# Nanobody replacements against a bacterial PAS domain-containing protein

Target, a bacterial PAS domain-containing protein (possibly a single domain of it): MSGETYVNNKETLLATILDNWHKPIVFVDANHIIQYMNVPAQRHYAKWGTVVGKSIFDCHNDNSRKIIQDAYRQLKDGAEEVLFTTNEKHRVYMRGVRDSKGTLLGYIERYEPPVGK

Starting nanobody binder, numbered sequentially along the chain: DVQLVESGGGLVQAGGSLGLSCAASGTISRGENMGWYRQAPGKQREMVATSTSVGRTYYADSAKGRFTISRDNAKNTVYLQMNSLKPEDTAVYYCNYGELTVVLNTGNYWGQGTQVTVSS

Predicted structure:
């Protein structure tokens, strides 16, 4: 079996795995452009229309832009992830995505249930 | 459906102090982001201070060292203590209640505003 066959199918398999994850996953690159949403994330954001390809700064106001910038600064300073918001429904984290050399490629938005649930 | 009621605005001499408060009511999630914006005549609305759902605070450069935001989550109320006021702080101050994710604001509500006037 050739490595080329496995490489070509691996990208599709990995996307399929993420699409079958039970929580939204969103990837934003280091230029703050929304690059990927799994199927649960697409459902979660459906009522706001298509956001993939947009800068997150165009989707936020002055207050929330400062919150984004501070969370990203913490990732650049070495944090693995930052608790971004919490409410009665969930906790939202901004989690850094790094290559094997430790370079910050961007970040994901991921969800956890509320504390004490 | 969130309602925000600001109070505490008024006229104050330069160098003085003023405290603002904003109570949120209606169908709200406890501990969401709350903050203060201001708009001076002829200027765009600008952020002053934010208190986040996770207990962090952020200030505009113009407010740092002079203004303090605090909150009482049990009352869903946010406060802005403004010290060492300057005439350039004259503006309508608006309370904001925001629900957000990394991607976007999922809920965003504003108060009617309260006037702060700082005379020389």
């Amino acid at each position: 079996m050739s490595g080329e066959t496995y490489v070509n199918n691996k990208e599709t398999l990995l996307a399929t795995i993420l699409d079958n994850w039970h929580k939204p996953i969103v990837f934003v690159d280091a230029n703050h452009i929304i690059q990927y949403m799994n199927v649960p994330a697409q459902r979660h954001y459906a009522k706001w229309g298509t956001v993939v390809g947009k800068s997150i700064f165009d989707c936020h106001n002055d207050n929330s832009r400062k919150i984004i910038q501070d969370a990203y600064r913490q990732l650049k300073d070495g944090a693995e992830e930052v608790l971004f918001t919490t409410n009665e429904k969930h906790r939202v984290y901004m989690r850094g995505v790094r290559d094997s050399k430790g370079t910050l490629l961007g970040y994901i938005e991921r969800y956890e249930p509320p504390v004490g649930k | 459906d969130v309602q925000l009621v600001e109070s505490g605005g008024g006229l104050v001499q330069a160098g003085g102090s003023l405290g603002l408060s904003c109570a949120a009511s209606g169908t709200i999630s406890r501990g969401e982001n709350m903050g203060w914006y201001r708009q001076a005549p002829g200027k765009q609305r600008e952020m002053v201070a934010t208190s986040t759902s996770v207990g962090r605070t952020y200030y505009a450069d113009s407010a740092k060292g002079r203004f303090t935001i605090s909150r009482d989550n049990a009352k869903n109320t946010v406060y802005l203590q403004m010290n060492s006021l300057k005439p350039e702080d004259t503006a309508v101050y608006y309370c904001n209640y925001g629900e957000l994710t990394v991607v976007l604001n999922t809920g965003n509500y504003w108060g009617q505003g309260t006037q702060v006037t700082v005379s020389s």

All structures and binding effects reported here are computed predictions rather than measurements.

## CDR3 and accompanying positions

In step 1, with R56S, V103L and L104V, the predicted association with the target deteriorates sharply from that of the starting design, the initial reference. In the reference, binder R56 (CDR2) forms a salt bridge with target D70. In CDR3, V103 rests against target V26, M37 and Y45, and L104 against target Y45, W48 and C59, while both hydrogen-bond through their backbones to target H60. Serine removes the charge and the other replacements reshape a nonpolar contact, but the variant cannot be placed reliably, so their effects remain unresolved.

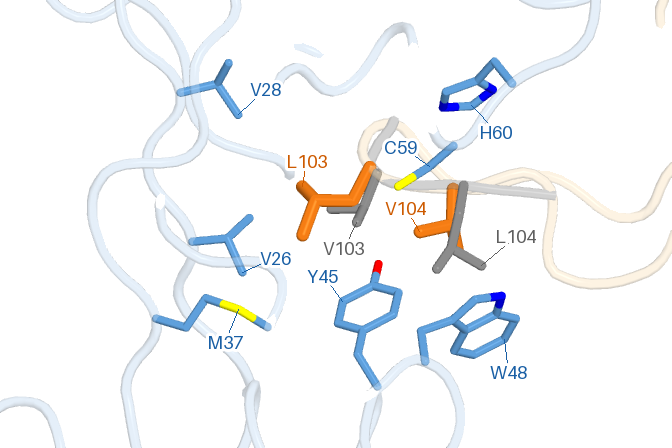
V103L and L104V near target V26, M37, Y45, W48 and C59, with old side chains gray, new ones orange and target residues blue. In every panel, a dashed line is a polar contact in that particular model; the text counts only contacts that most of the models share.

In step 2, introducing R56M, V103N and L104F is predicted to impair binding severely. Methionine cannot form the salt bridge to target D70, asparagine brings a polar amide to a nonpolar patch, and phenylalanine adds bulk beside target W48. Any of these could contribute, and no dependable complex emerges to distinguish them.

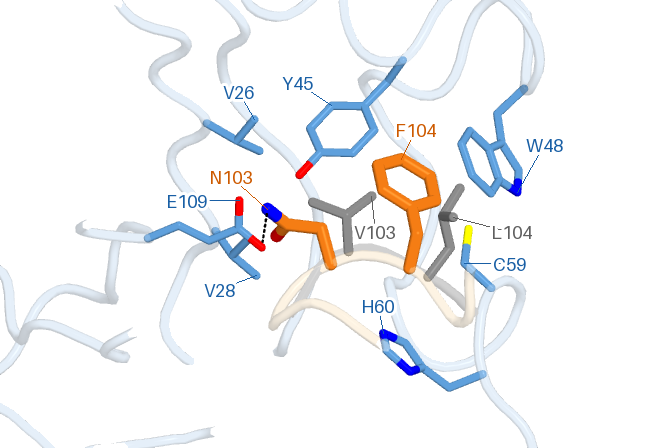
V103N and L104F near target V26, Y45, W48, C59 and H60.

In step 3, the variant carrying L100F, T101G and V102L, all in CDR3, is predicted to bind worse. F100 keeps leucine's contacts with target H60, S64, F84 and T85 and reaches I67, but loses the backbone hydrogen bond to T85. Glycine gives up the hydrogen bonds of binder T101 to target Y45 and E109. L102 trades target F84 and M94 for V28 and I108, and the salt bridge from binder R30 to target E88 disappears. Lost polar bonds and a displaced side chain at 102 are both plausible causes.

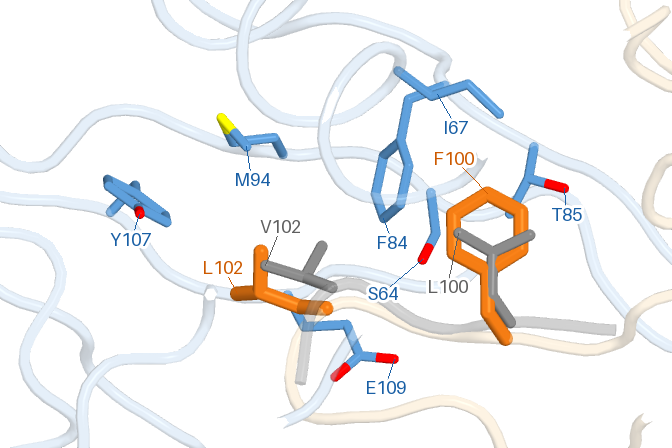
V102L and L100F near target I67, F84, T85, M94 and Y107.

In step 4, with R30H, V102M and N108K applied, modelled binding is reduced. Histidine at binder position 30 (CDR1) only grazes target E88, where arginine made a salt bridge and a backbone hydrogen bond. M102 keeps valine's backbone bonds to target H60 and E109 but exchanges F84 for I108. Binder N108, marginally in contact with target N61, becomes a lysine with no lasting partner. New CDR2 contacts with target L83, F84 and T85 apparently fail to offset the losses. The starting design remains the reference.

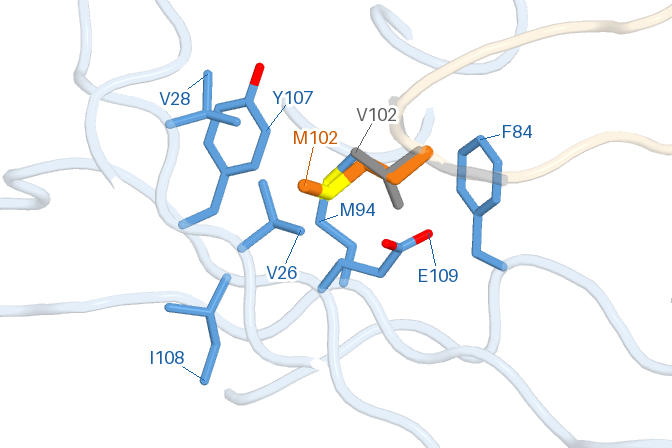
V102M near target F84, M94, Y107, I108 and E109.

## The CDR3 hydrophobic contacts and CDR2

In step 5, V103N leaves the binder's predicted hold on the target much looser. The variant has no credible bound arrangement. Asparagine is close to valine in size, so polarity is the likely problem: against target V26, M37 and Y45, an amide would shed water with few hydrogen-bond partners to compensate. This replacement alone could account for step 2.

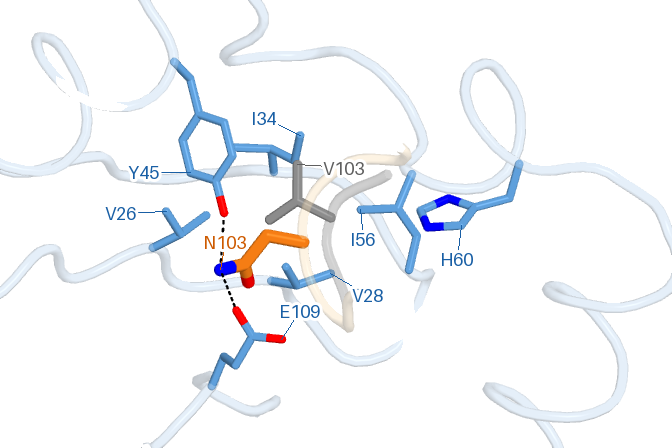
V103N near target V26, Y45, H60 and E109.

In step 6, V54L brings a decline in predicted affinity from the reference. Valine at this CDR2 position lies against target strand residues L83, T85 and T86. The longer leucine keeps these and adds F84, while neighbouring binder S53 stops resting against T86. This small exchange of contacts does not readily explain the decline.

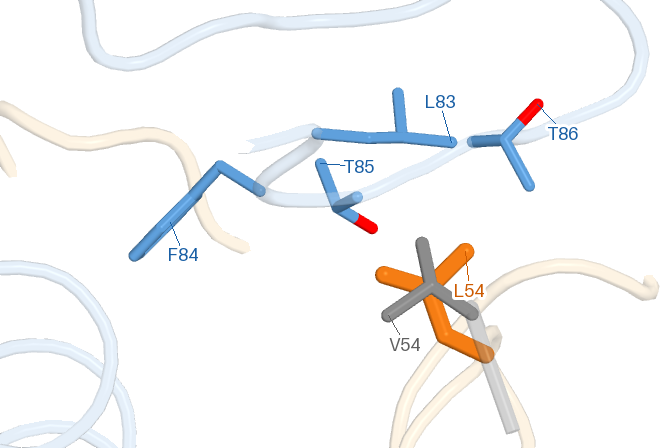
V54L beside target L83, F84, T85 and T86.

In step 7, with V102W, the modelled association deteriorates greatly. Binder V102 sits among target F84, M94, Y107 and E109, with its backbone bonded to H60 and E109. No trustworthy complex is obtained with tryptophan, whose indole is probably too large to fit while the backbone stays in place. The reference is unchanged.

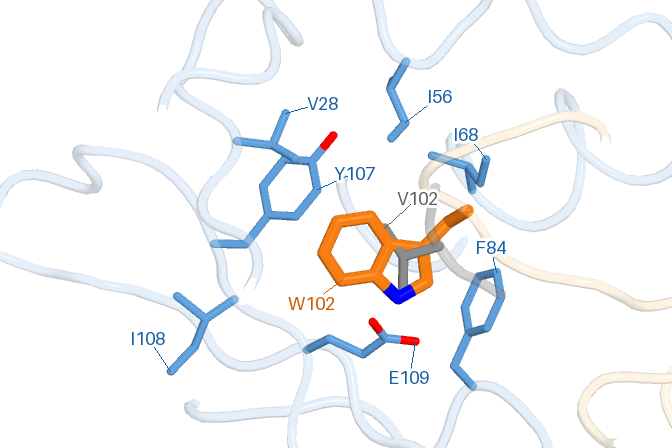
V102W near target V28, F84, Y107, I108 and E109.

## The target's C59–S64 segment and nearby strands

In step 8, introducing N105D in CDR3 is predicted to improve binding. Binder N105 hydrogen-bonds to target S64. Aspartate keeps that bond, adds hydrogen bonds to target N61, including its backbone, lies against H60 and forms a backbone-to-backbone bond with C59. A carboxylate is a strong acceptor and probably suits the donors where this target loop enters a helix. The gain comes despite some losses, including the bonds from binder T101 to target E109 and from binder V102 to target H60. This variant becomes the reference.

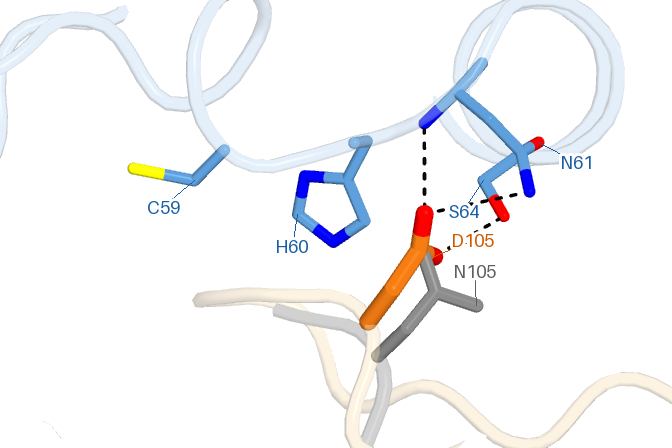
N105D beside target C59, H60, N61 and S64.

In step 9, the L100F, V102L and L104V variant is predicted to bind worse than the new reference. F100 extends leucine's contacts to target I67 and I68, and V104 preserves those of L104. L102 again leaves target F84 and M94 and meets V28, although it regains the backbone bond to H60. The recurrence makes position 102 a suspect, but this step cannot isolate it. None of the three is retained.

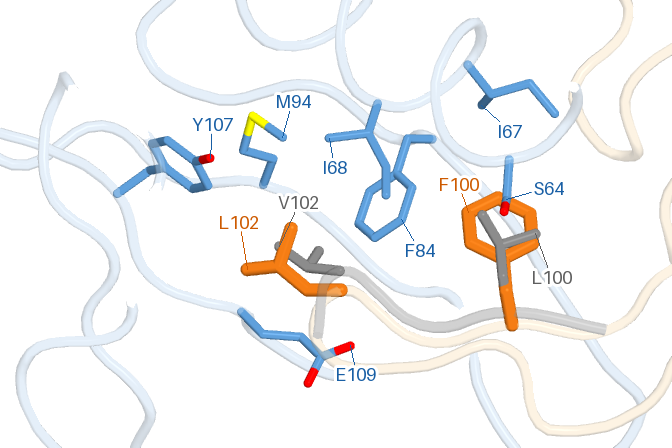
V102L and L100F near target I67, I68, F84, M94 and Y107.

In step 10, with V54L, G98T and L100F applied, predicted binding is enhanced. Binder G98 in CDR3 has no stable partner, whereas threonine, with its hydroxyl, hydrogen-bonds to target N61. F100 exchanges target H60 for I67 while keeping S64, F84 and T85, and L54 adds T86 to its contacts with L83 and T85. In CDR1, binder N33 engages target S64 and I67, and binder G31 makes a backbone bond with target T86. Binder R56 loses its salt bridge to target D70, which therefore seems dispensable here.

All three replacements enter the reference, though none can take individual credit. V54L was unfavourable alone, so either its effect depends on context or its companions outweigh it.

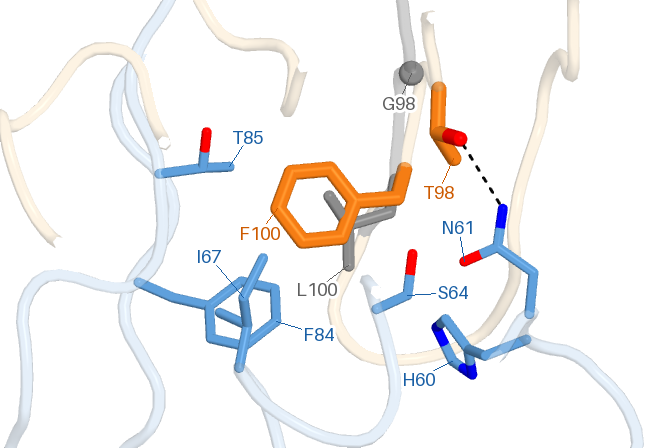
L100F and G98T near target N61, S64, I67, F84 and T85.

## The target surface around F84, M94 and Y107

In step 11, V102L leaves the predicted hold looser than in the reference. Leucine retains the backbone bonds to target H60 and E109 and the contacts with F84, Y107 and E109, but loses M94. Added contacts from binder F100 and V103 do not compensate. Leucine branches one carbon farther from the backbone than valine and may fit this site less well, which could also contribute to steps 3 and 9.

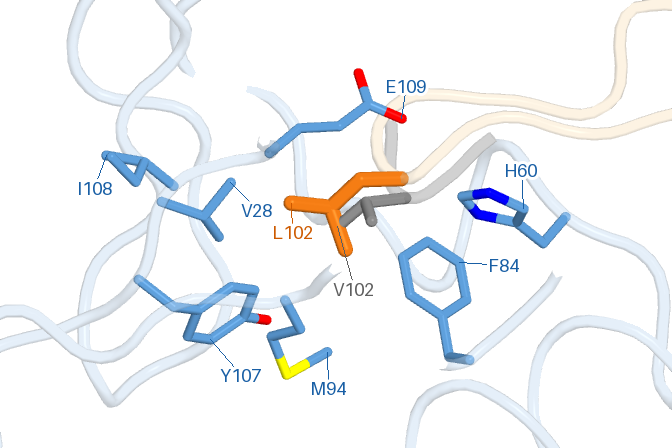
V102L near target H60, F84, M94, Y107 and E109.

In step 12, E32N, V102I and L104V together improve predicted affinity over the reference. Binder position 32 (CDR1) only brushes target T85 before and after losing its charge. I102 keeps all of valine's contacts, including target M94, and the smaller V104 still meets target Y45, W48 and C59. The visible gains lie elsewhere, as binder N33, framework Y37 and N96 form hydrogen bonds to target N63. A slightly altered seating may permit these bonds, but no single replacement is shown to cause it. All three are carried forward.

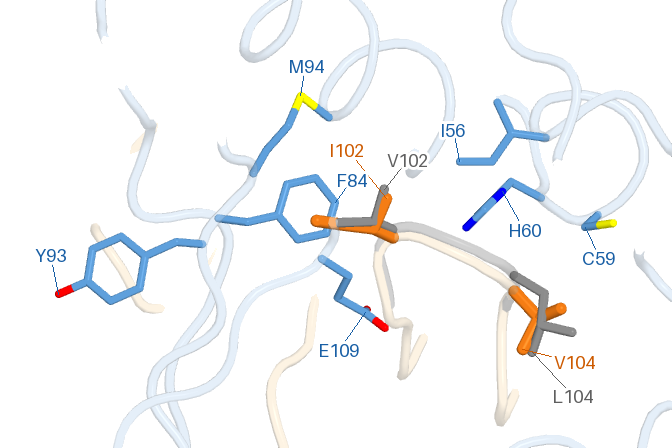
V102I and L104V near target C59, H60, F84, M94 and E109.

In step 13, with the reversion I102V, the modelled association holds about level. Valine preserves the contacts of isoleucine except for target M94. Losing M94 is thus unlikely to explain step 11 by itself, and isoleucine is unlikely to be the main source of the gain in step 12. Branching at the β-carbon, which valine and isoleucine share, may matter more. The reference keeps I102.

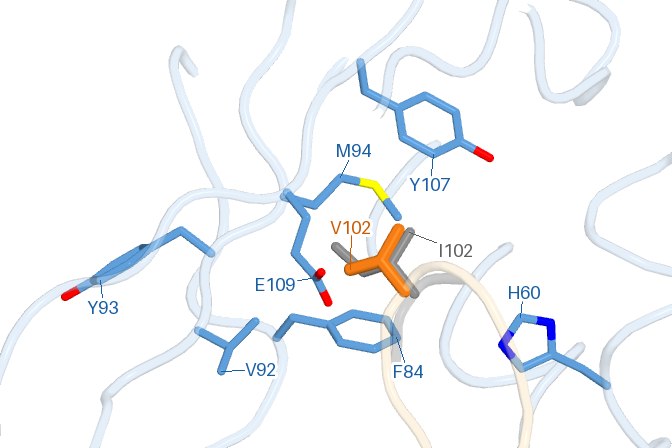
I102V near target H60, F84, M94, Y107 and E109.

In step 14, introducing G31N, I102N and T106W is predicted to impair binding heavily. Binder G31 lightly skirts target T85, T86 and N87, and binder T106 (CDR3) rests against target W48, so larger residues could crowd either site. N102 would place an amide beside target F84 and M94. The variant's placement is too uncertain to separate these possibilities.

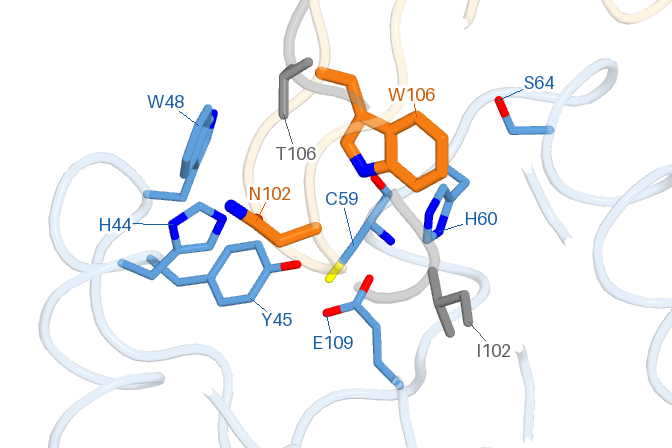
I102N and T106W, laid onto the earlier design's pose, near target Y45, W48, H60 and E109.

## The target's N63–D70 helix and adjoining sites

In step 15, the N33M, I102H and D105S variant is predicted to bind far worse. No reliable complex is obtained. Methionine lacks the amide with which binder N33 can hydrogen-bond to target N63 and S64. Histidine puts a polar ring in the largely nonpolar site of I102, and serine removes the carboxylate beside target N61 and S64. Each is a plausible liability, and none is retained.

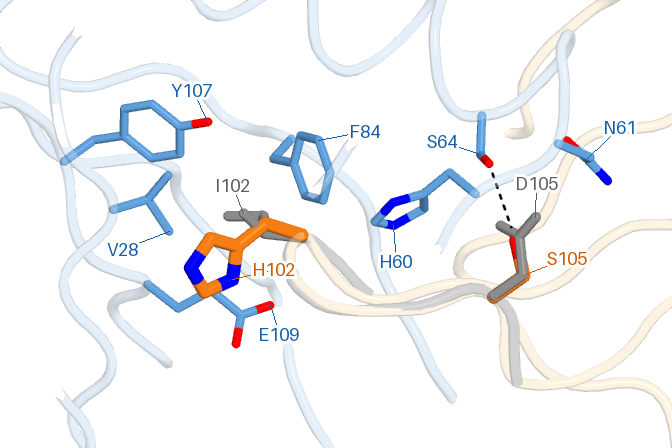
I102H and D105S near target N61, S64, F84, Y107 and E109.

In step 16, with Y58W applied, predicted binding is greatly reduced. Binder Y58 (CDR2) lies along target K66, I67 and D70. Tryptophan keeps K66 and I67 but loses D70, while binder N33 loses its hydrogen bonds to target N63 and S64, and framework M47 leaves target D62. The larger ring may shift the binder along this helix. The salt bridge from binder R56 to target D70 returns without rescuing the variant, and the reference stands.

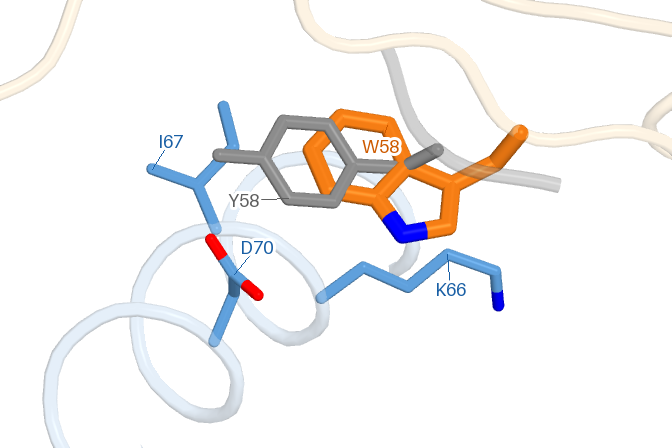
Y58W beside target K66, I67 and D70.

## The interface as a whole

The best design is the reference from step 12, carrying E32N, V54L, G98T, L100F, V102I, L104V and N105D. Its interface is modelled with confidence, and it is predicted to bind far better than the starting design.

Final binder: DVQLVESGGGLVQAGGSLGLSCAASGTISRGNNMGWYRQAPGKQREMVATSTSLGRTYYADSAKGRFTISRDNAKNTVYLQMNSLKPEDTAVYYCNYTEFTIVVDTGNYWGQGTQVTVSS

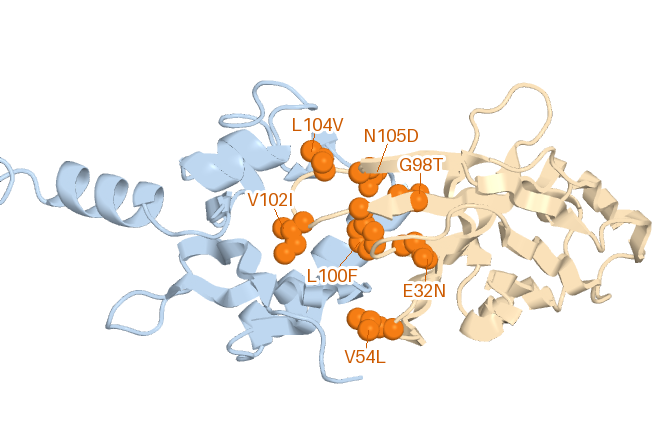
The final complex, with the target pale blue, the binder pale orange and side chains that differ from the start as orange spheres.

The predictions favor a CDR3 with compact hydrophobic side chains and backbone hydrogen bonds to target H60 and E109. Binder position 102 suits valine or isoleucine against target F84 and Y107, and position 103 suits valine against target V26 and Y45. The best design also has V104 beside target W48 and F100 between target I67 and F84, although neither replacement is tested alone.

Around target N61, N63 and S64, the predictions favor hydrogen-bonding side chains. Aspartate at binder position 105 has the clearest support, while binder N33, Y37, N96 and T98 complete the modelled network. Tyrosine is preferred at binder position 58, along target K66, I67 and D70.

The replacements predicted to be worth avoiding are leucine or tryptophan at 102, asparagine at 103 and tryptophan at 58. Methionine and polar residues at 102 are also suspect, though seen only in combinations. Neither added bulk nor a salt bridge to target D70 appears to substitute for a well-fitted CDR3 and its neighbouring hydrogen bonds.